Q: The target is the bacterial Zn(II)-responsive regulator of zntA: MPSPSAPPSLRTIGKLAAATGVKVPTIRFYEQIGLLPAAPRTASDRRLYDDVALRRLSFIRHARQLGFDIDSIRSLLDLSDHPDRACGEANAIAERHLSEVTEKIAQLQALKTELSRMTAECAGGRVSACKVIEVLHDHAFCSHGHDAVGRASLSSATP

The starting design is a 74-residue minibinder: GEEEERKEEKELLKTLKDYSSLGKEGMDKKEVKEMMEEAIEMYKSGKAKKLAELFEEALESEDIDDFFEFLDDI

A model of the two together, with the target as the first chain:
Amino acid sequence: MPSPSAPPSLRTIGKLAAATGVKVPTIRFYEQIGLLPAAPRTASDRRLYDDVALRRLSFIRHARQLGFDIDSIRSLLDLSDHPDRACGEANAIAERHLSEVTEKIAQLQALKTELSRMTAECAGGRVSACKVIEVLHDHAFCSHGHDAVGRASLSSATP
Amino acid sequence: GEEEERKEEKELLKTLKDYSSLGKEGMDKKEVKEMMEEAIEMYKSGKAKKLAELFEEALESEDIDDFFEFLDDI
């Protein structure tokens, strides 16, 4: 965090990286895709970053840490740039993300439950009788991804 | 236009991330780097040229493990 009430500061990309914990190649990526506006050049043709750039980069970093994708971060930054807009648009983006996270948690919980049943049923017998091996052979998870793992009928079908 | 540029940028990034995963799963890292260089070259003639050039510079200036970490960050 920068010191409060400090005069405007200008910093090189290396100092910006150190201040935010974002690596230089990542900062350049954000500039290239338009999330971070290109820094103005000085009379000596150097790029220097002000506190606005630092706060914007910190915003991007925090949103990425929460799992927001680039498109969502772009929308949130656009809303931040127009503060007279209604807060409902930002809340809608966050609510969609929360829903996606909630669905993933449910999928992982279903996977955990199925694995627990398989390992409990495979009580030290031979591999030929092992439920873990049998389930993997049955194509229950083959080529269909998360939908196959999350189906209730598959979760309840273990003998 | 700008929509096509964003599409090509997303495709290039996805391709490099997929190749990075192959390296993490045990594929020879020299071979993965060559695959990445080839993919980057394909995009240098299209709408994602500037992003491709940025990735080329990063891939050349860092060892492959640092480049994998960079891809994880973005």

What is the site like?

A: It is mostly helical. The target offers nonpolar P25, F29, I33 and I70, polar T26 and Q32, and charged K23, R28, R64, D71 and R74. The starting binder has no reliable modelled placement. Every structure and binding effect here is computed, not measured.

Q: If we introduce K50T/I74Y into the binder, should we expect improvement?

A: No, expect a decline. Position 50 is in helix 3 and position 74 ends the chain. Neither design docks convincingly, so contacts cannot explain the result. The start remains the current lead.

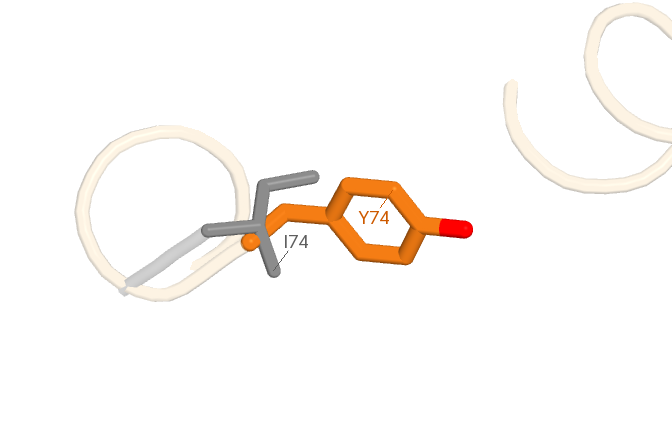
I74Y, with the old binder overlaid on the new pose and no target residue near enough to draw; close-ups show old side chains gray, new ones orange and target residues blue. These views use one predicted model apiece and draw its polar contacts as dashes; the description keeps to bonds found in a majority of the models.

Q: Evaluate G1S/K50G/L54F: better binder, worse binder, or equivalent?

A: Better, by prediction, and it becomes the current lead. A defined pose appears: in helix 3, F54 rests against target R28, F29 and Q32, while G50 makes a backbone hydrogen bond to target Q32. S1 has no lasting contact. An aromatic ring plausibly suits that patch, though no substitution is isolated.

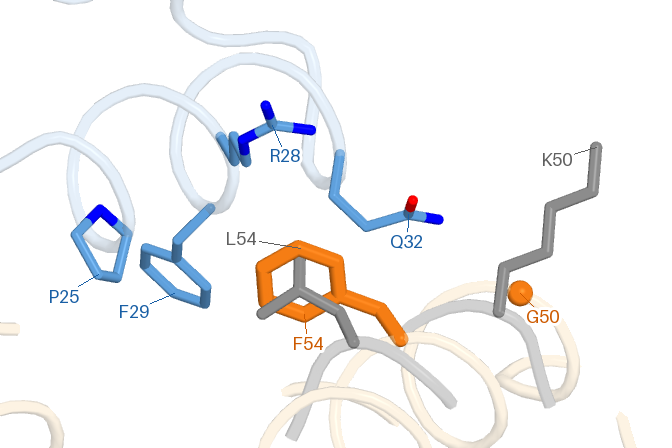
L54F and K50G, with target P25, R28, F29 and Q32.

Q: True or false: E9F/L51N would cost the binder some binding.

A: True, with a large predicted loss. In the current lead, L51 lies against target F29 and I33, and E9 in helix 1 grazes target I33 and R74. The variant has no dependable pose. Polar asparagine may suit that greasy patch poorly, but E9F could share the blame.

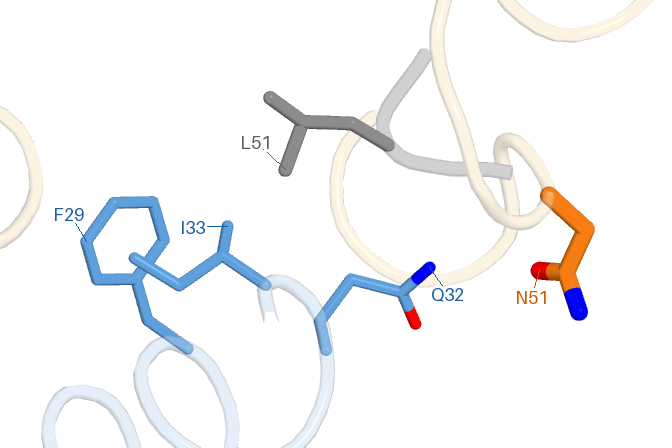
L51N overlaid on the earlier pose, with target F29, Q32 and I33.

Q: Is E9I/F54Q/F70W likely to make the binder stickier?

A: No, it is predicted to be far less sticky, and its placement becomes uncertain. It removes E9's charge and F54's ring, and enlarges F70, which reaches from helix 4 to target P25, T26 and F29. Lost packing or crowding could be responsible.

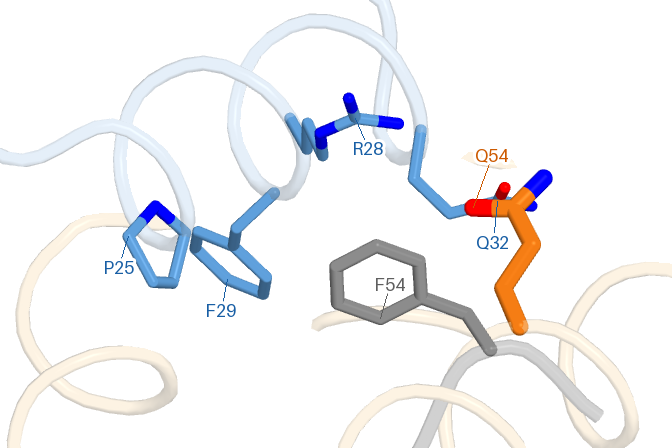
F54Q overlaid on the earlier pose, with target P25, R28, F29 and Q32.

Q: If the current lead acquires F54Y, which way does binding move?

A: Downward, the prediction says. One added hydroxyl leaves the binder without a settled pose. Perhaps the space beside target R28, F29 and Q32 cannot accommodate a longer ring system with a polar tip.

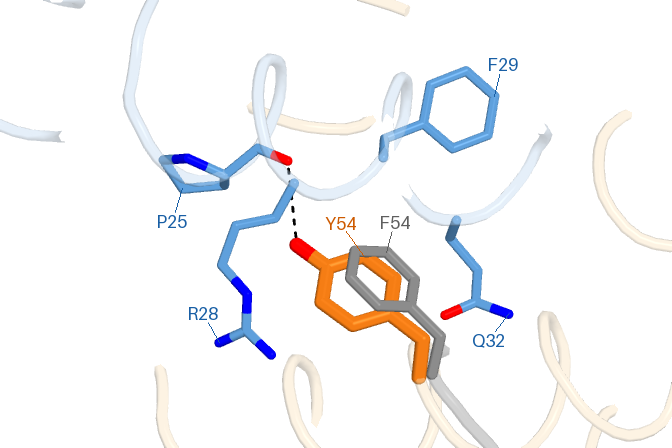
F54Y, with target P25, R28, F29 and Q32.

Q: Should we expect E5R/A58Q to improve the binder?

A: Yes, improvement is expected, and both carry forward. In helix 3, Q58 brushes target P25, whereas alanine has no persistent contact. Position 5 in helix 1 has none either way. So light a touch hardly explains the gain.

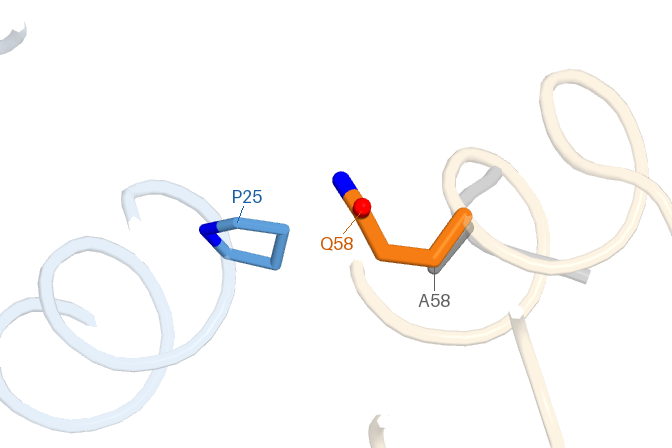
A58Q, with target P25.

Q: Evaluate F55W/E69R: better, worse, or equivalent?

A: A worse binder, as modelled. Either ring at position 55 in helix 3 meets target F29, but reversing E69's charge in helix 4 removes its salt bridge to target K23. Nearby, F70 trades target F29 for T26, I74 loses target T26, and D73 swaps its hydrogen bond to target T26 for a salt bridge to target K23. E9 gains packing against target I33. These new contacts apparently fail to compensate.

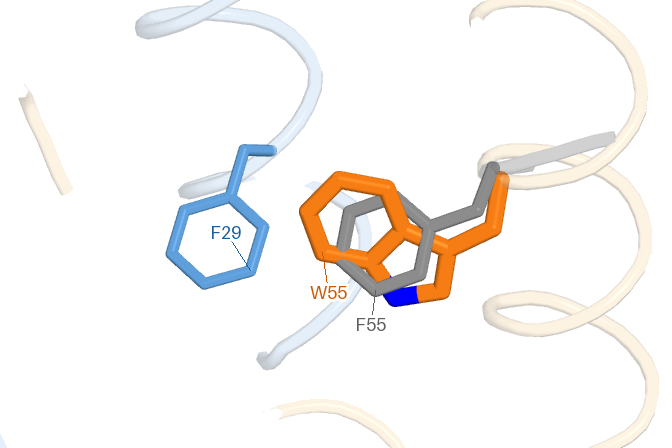
F55W, with target F29.

Q: True or false: E38A/K47P would cost some binding.

A: False; predicted binding is retained. Position 38 in helix 2 and loop position 47 make no consistent target contact, before or after. Neither substitution is kept.

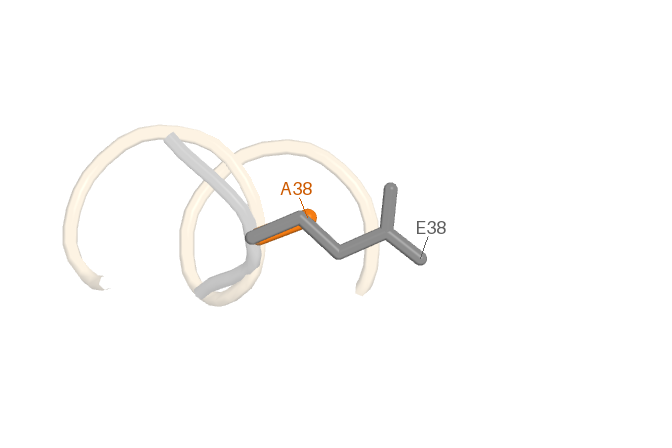
E38A, with no target residue close enough to draw.

Q: Is E37Q likely to make the binder stickier?

A: No, it is expected to be about unchanged. Neither the acid nor the amide engages the target from this spot in helix 2, and the current lead stands.

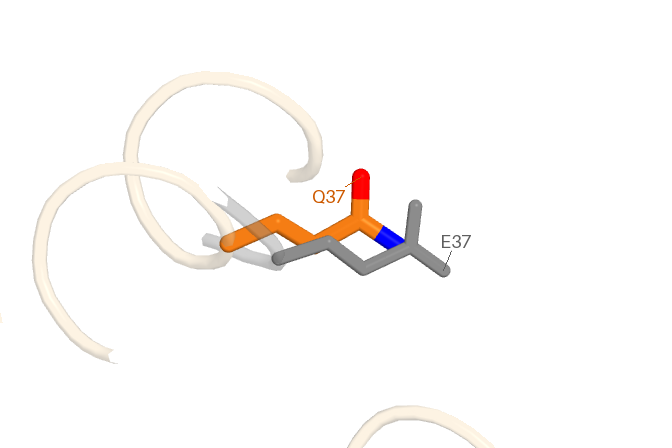
E37Q, with no target residue within drawing range.

Q: Suppose the current lead acquires L13Y/E62M. Where does binding go?

A: Upward, by prediction, and this becomes the current lead. In helix 1, L13 only skims target F29, while Y13 packs against both target F29 and I70. In a loop, M62 turns glutamate's glancing touch on target P25 into real packing. E9 also settles against target I33. Fuller coverage of nonpolar surface probably helps, though the credit cannot be divided.

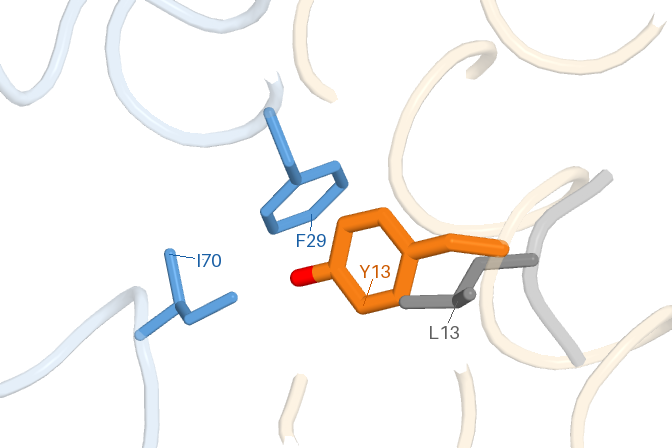
L13Y, with target F29 and I70.

Q: If we introduce K24Y/K47P/D72S, should we expect improvement?

A: No, expect no meaningful change. These positions, in helix 1, a loop and helix 4, have no regular target partner in either design. None of the substitutions carries forward.

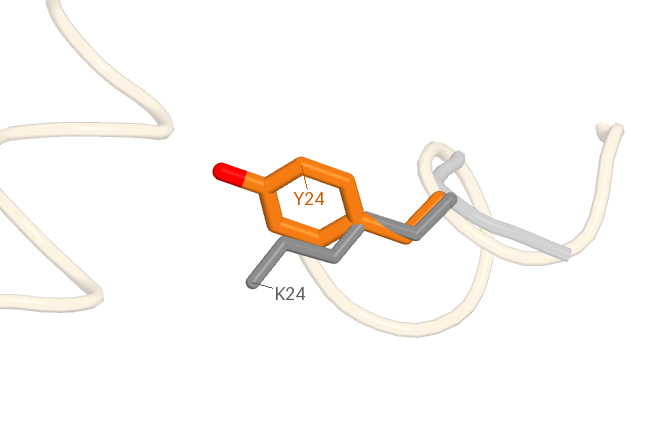
K24Y, with no target residue near enough to show.

Q: Evaluate R6N/Y13R/F55W: better, worse, or equivalent?

A: Far worse, as computed. R13 keeps target F29 but loses target I70. In the same helix, R6 packs against target R74 despite their like charges, whereas the shorter N6 scarcely reaches it. W55 still meets target F29. Thinner packing along helix 1 is a plausible cause, although the bulkier tryptophan may contribute.

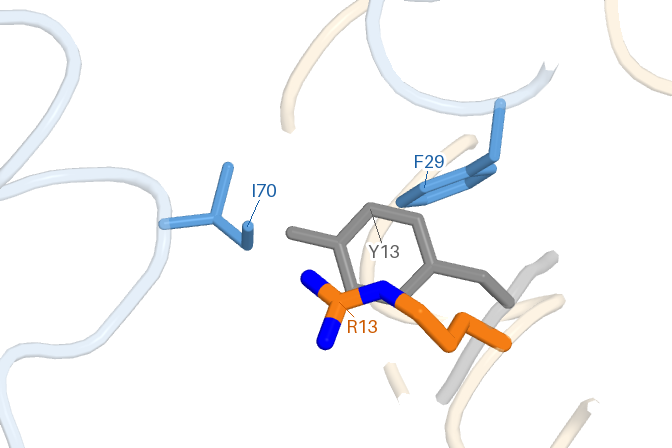
Y13R, with target F29 and I70.

Q: True or false: D18R would cost some binding.

A: False; it gains predicted binding and joins the current lead. Neither side chain holds a target contact from this helix 1 position, so contacts do not explain the gain. Longer-range charge effects are one possibility.

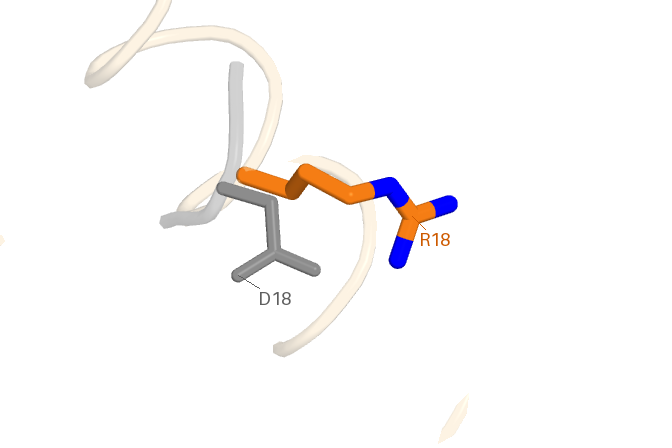
D18R, with no target residue close enough to draw.

Q: Is M36L/S61A likely to make the binder stickier?

A: No, modelled binding is about the same. Position 36 in helix 2 and position 61 in helix 3 form no stable target contacts in either version. The current lead stays.

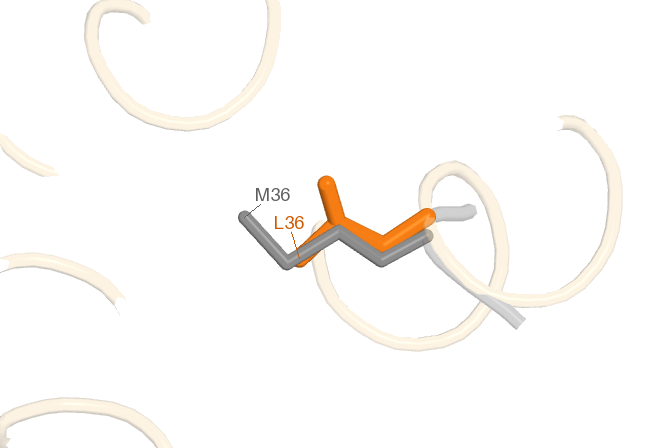
M36L, with no target residue within drawing range.

Q: If the current lead acquires E9I/Q58W, which way does binding move?

A: Sharply downward, according to the prediction. W58 presses on target P25 and R28, which Q58 merely brushes, and F70 gains target T26. However, binder E57 loses its salt bridge to target R28, and I9 makes less contact with target I33 than E9 does. Those losses may outweigh the added packing.

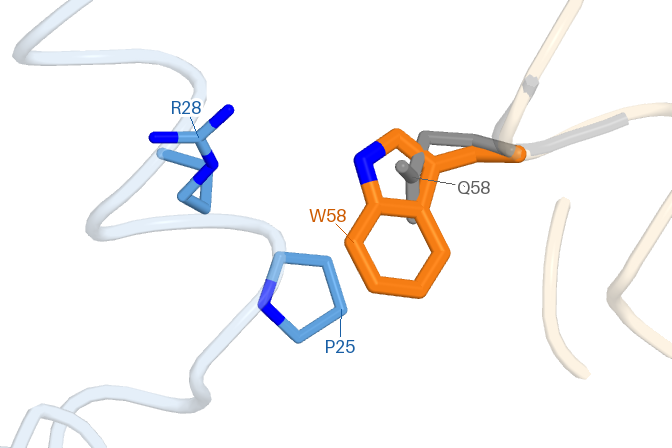
Q58W, with target P25 and R28.

Q: Should we expect R6Y/F70Y/D73S to improve the binder?

A: No, expect a steep decline. Y6 preserves packing against target R74. Y70 keeps target P25 and hydrogen-bonds to its backbone, but loses target F29. D73's hydrogen bond and packing with target T26 give way to serine's faint contacts with target T26, T158 and P159. A loosened helix 4 is a reasonable inference.

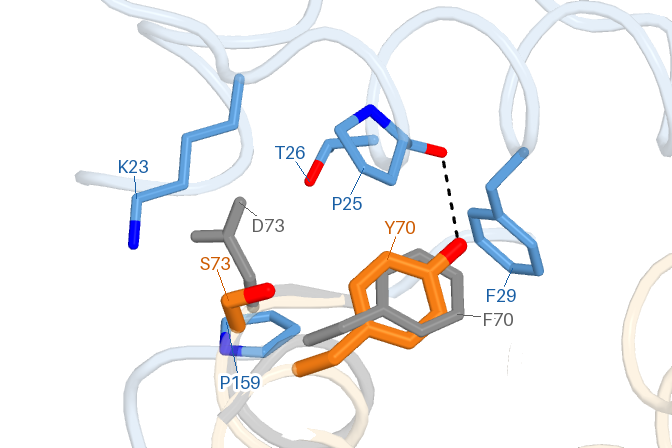
F70Y and D73S, with target K23, P25, T26, F29 and P159.

Q: Which design comes out best overall?

A: The one carrying G1S/E5R/L13Y/D18R/K50G/L54F/A58Q/E62M. It is predicted to bind far better than the start, with a confidently modelled interface.

Its sequence is: SEEERRKEEKELYKTLKRYSSLGKEGMDKKEVKEMMEEAIEMYKSGKAKGLAEFFEEQLESMDIDDFFEFLDDI

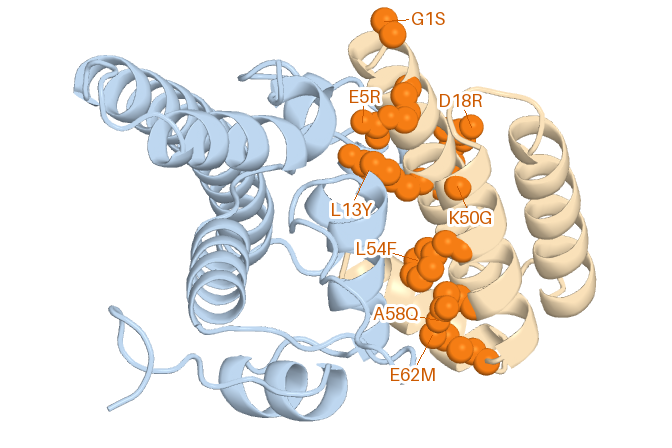
The whole final complex, with the target pale blue, the binder pale orange and side chains that differ from the start as orange spheres.

Q: What does this target want from a binder?

A: The predictions favor nonpolar and aromatic side chains around target F29, supplied by binder Y13, L51, F54, F55, F70 and I74. Y13 extends that cover to target I70, L51 to target I33, and M62 and F70 to target P25. The clearest interface preference is phenylalanine over tyrosine at position 54.

Around this core, the favored design has complementary charges: binder K10, E57 and E69 pair with target D71, R28 and K23, respectively. Binder D73 hydrogen-bonds to target T26, and backbone hydrogen bonds link G50 to target Q32 and I74 to target R64. Binder R6 and E9 lie against target R74 and I33. Arginine is also favored over aspartate at position 18, without direct contact.

The predictions argue against putting more polar side chains in the core, using tryptophan at 55, 58 or 70, making E9 hydrophobic, or disrupting the surrounding salt bridges and hydrogen bonds. Apart from F54Y, those cautions rest on combined substitutions, so each is tentative.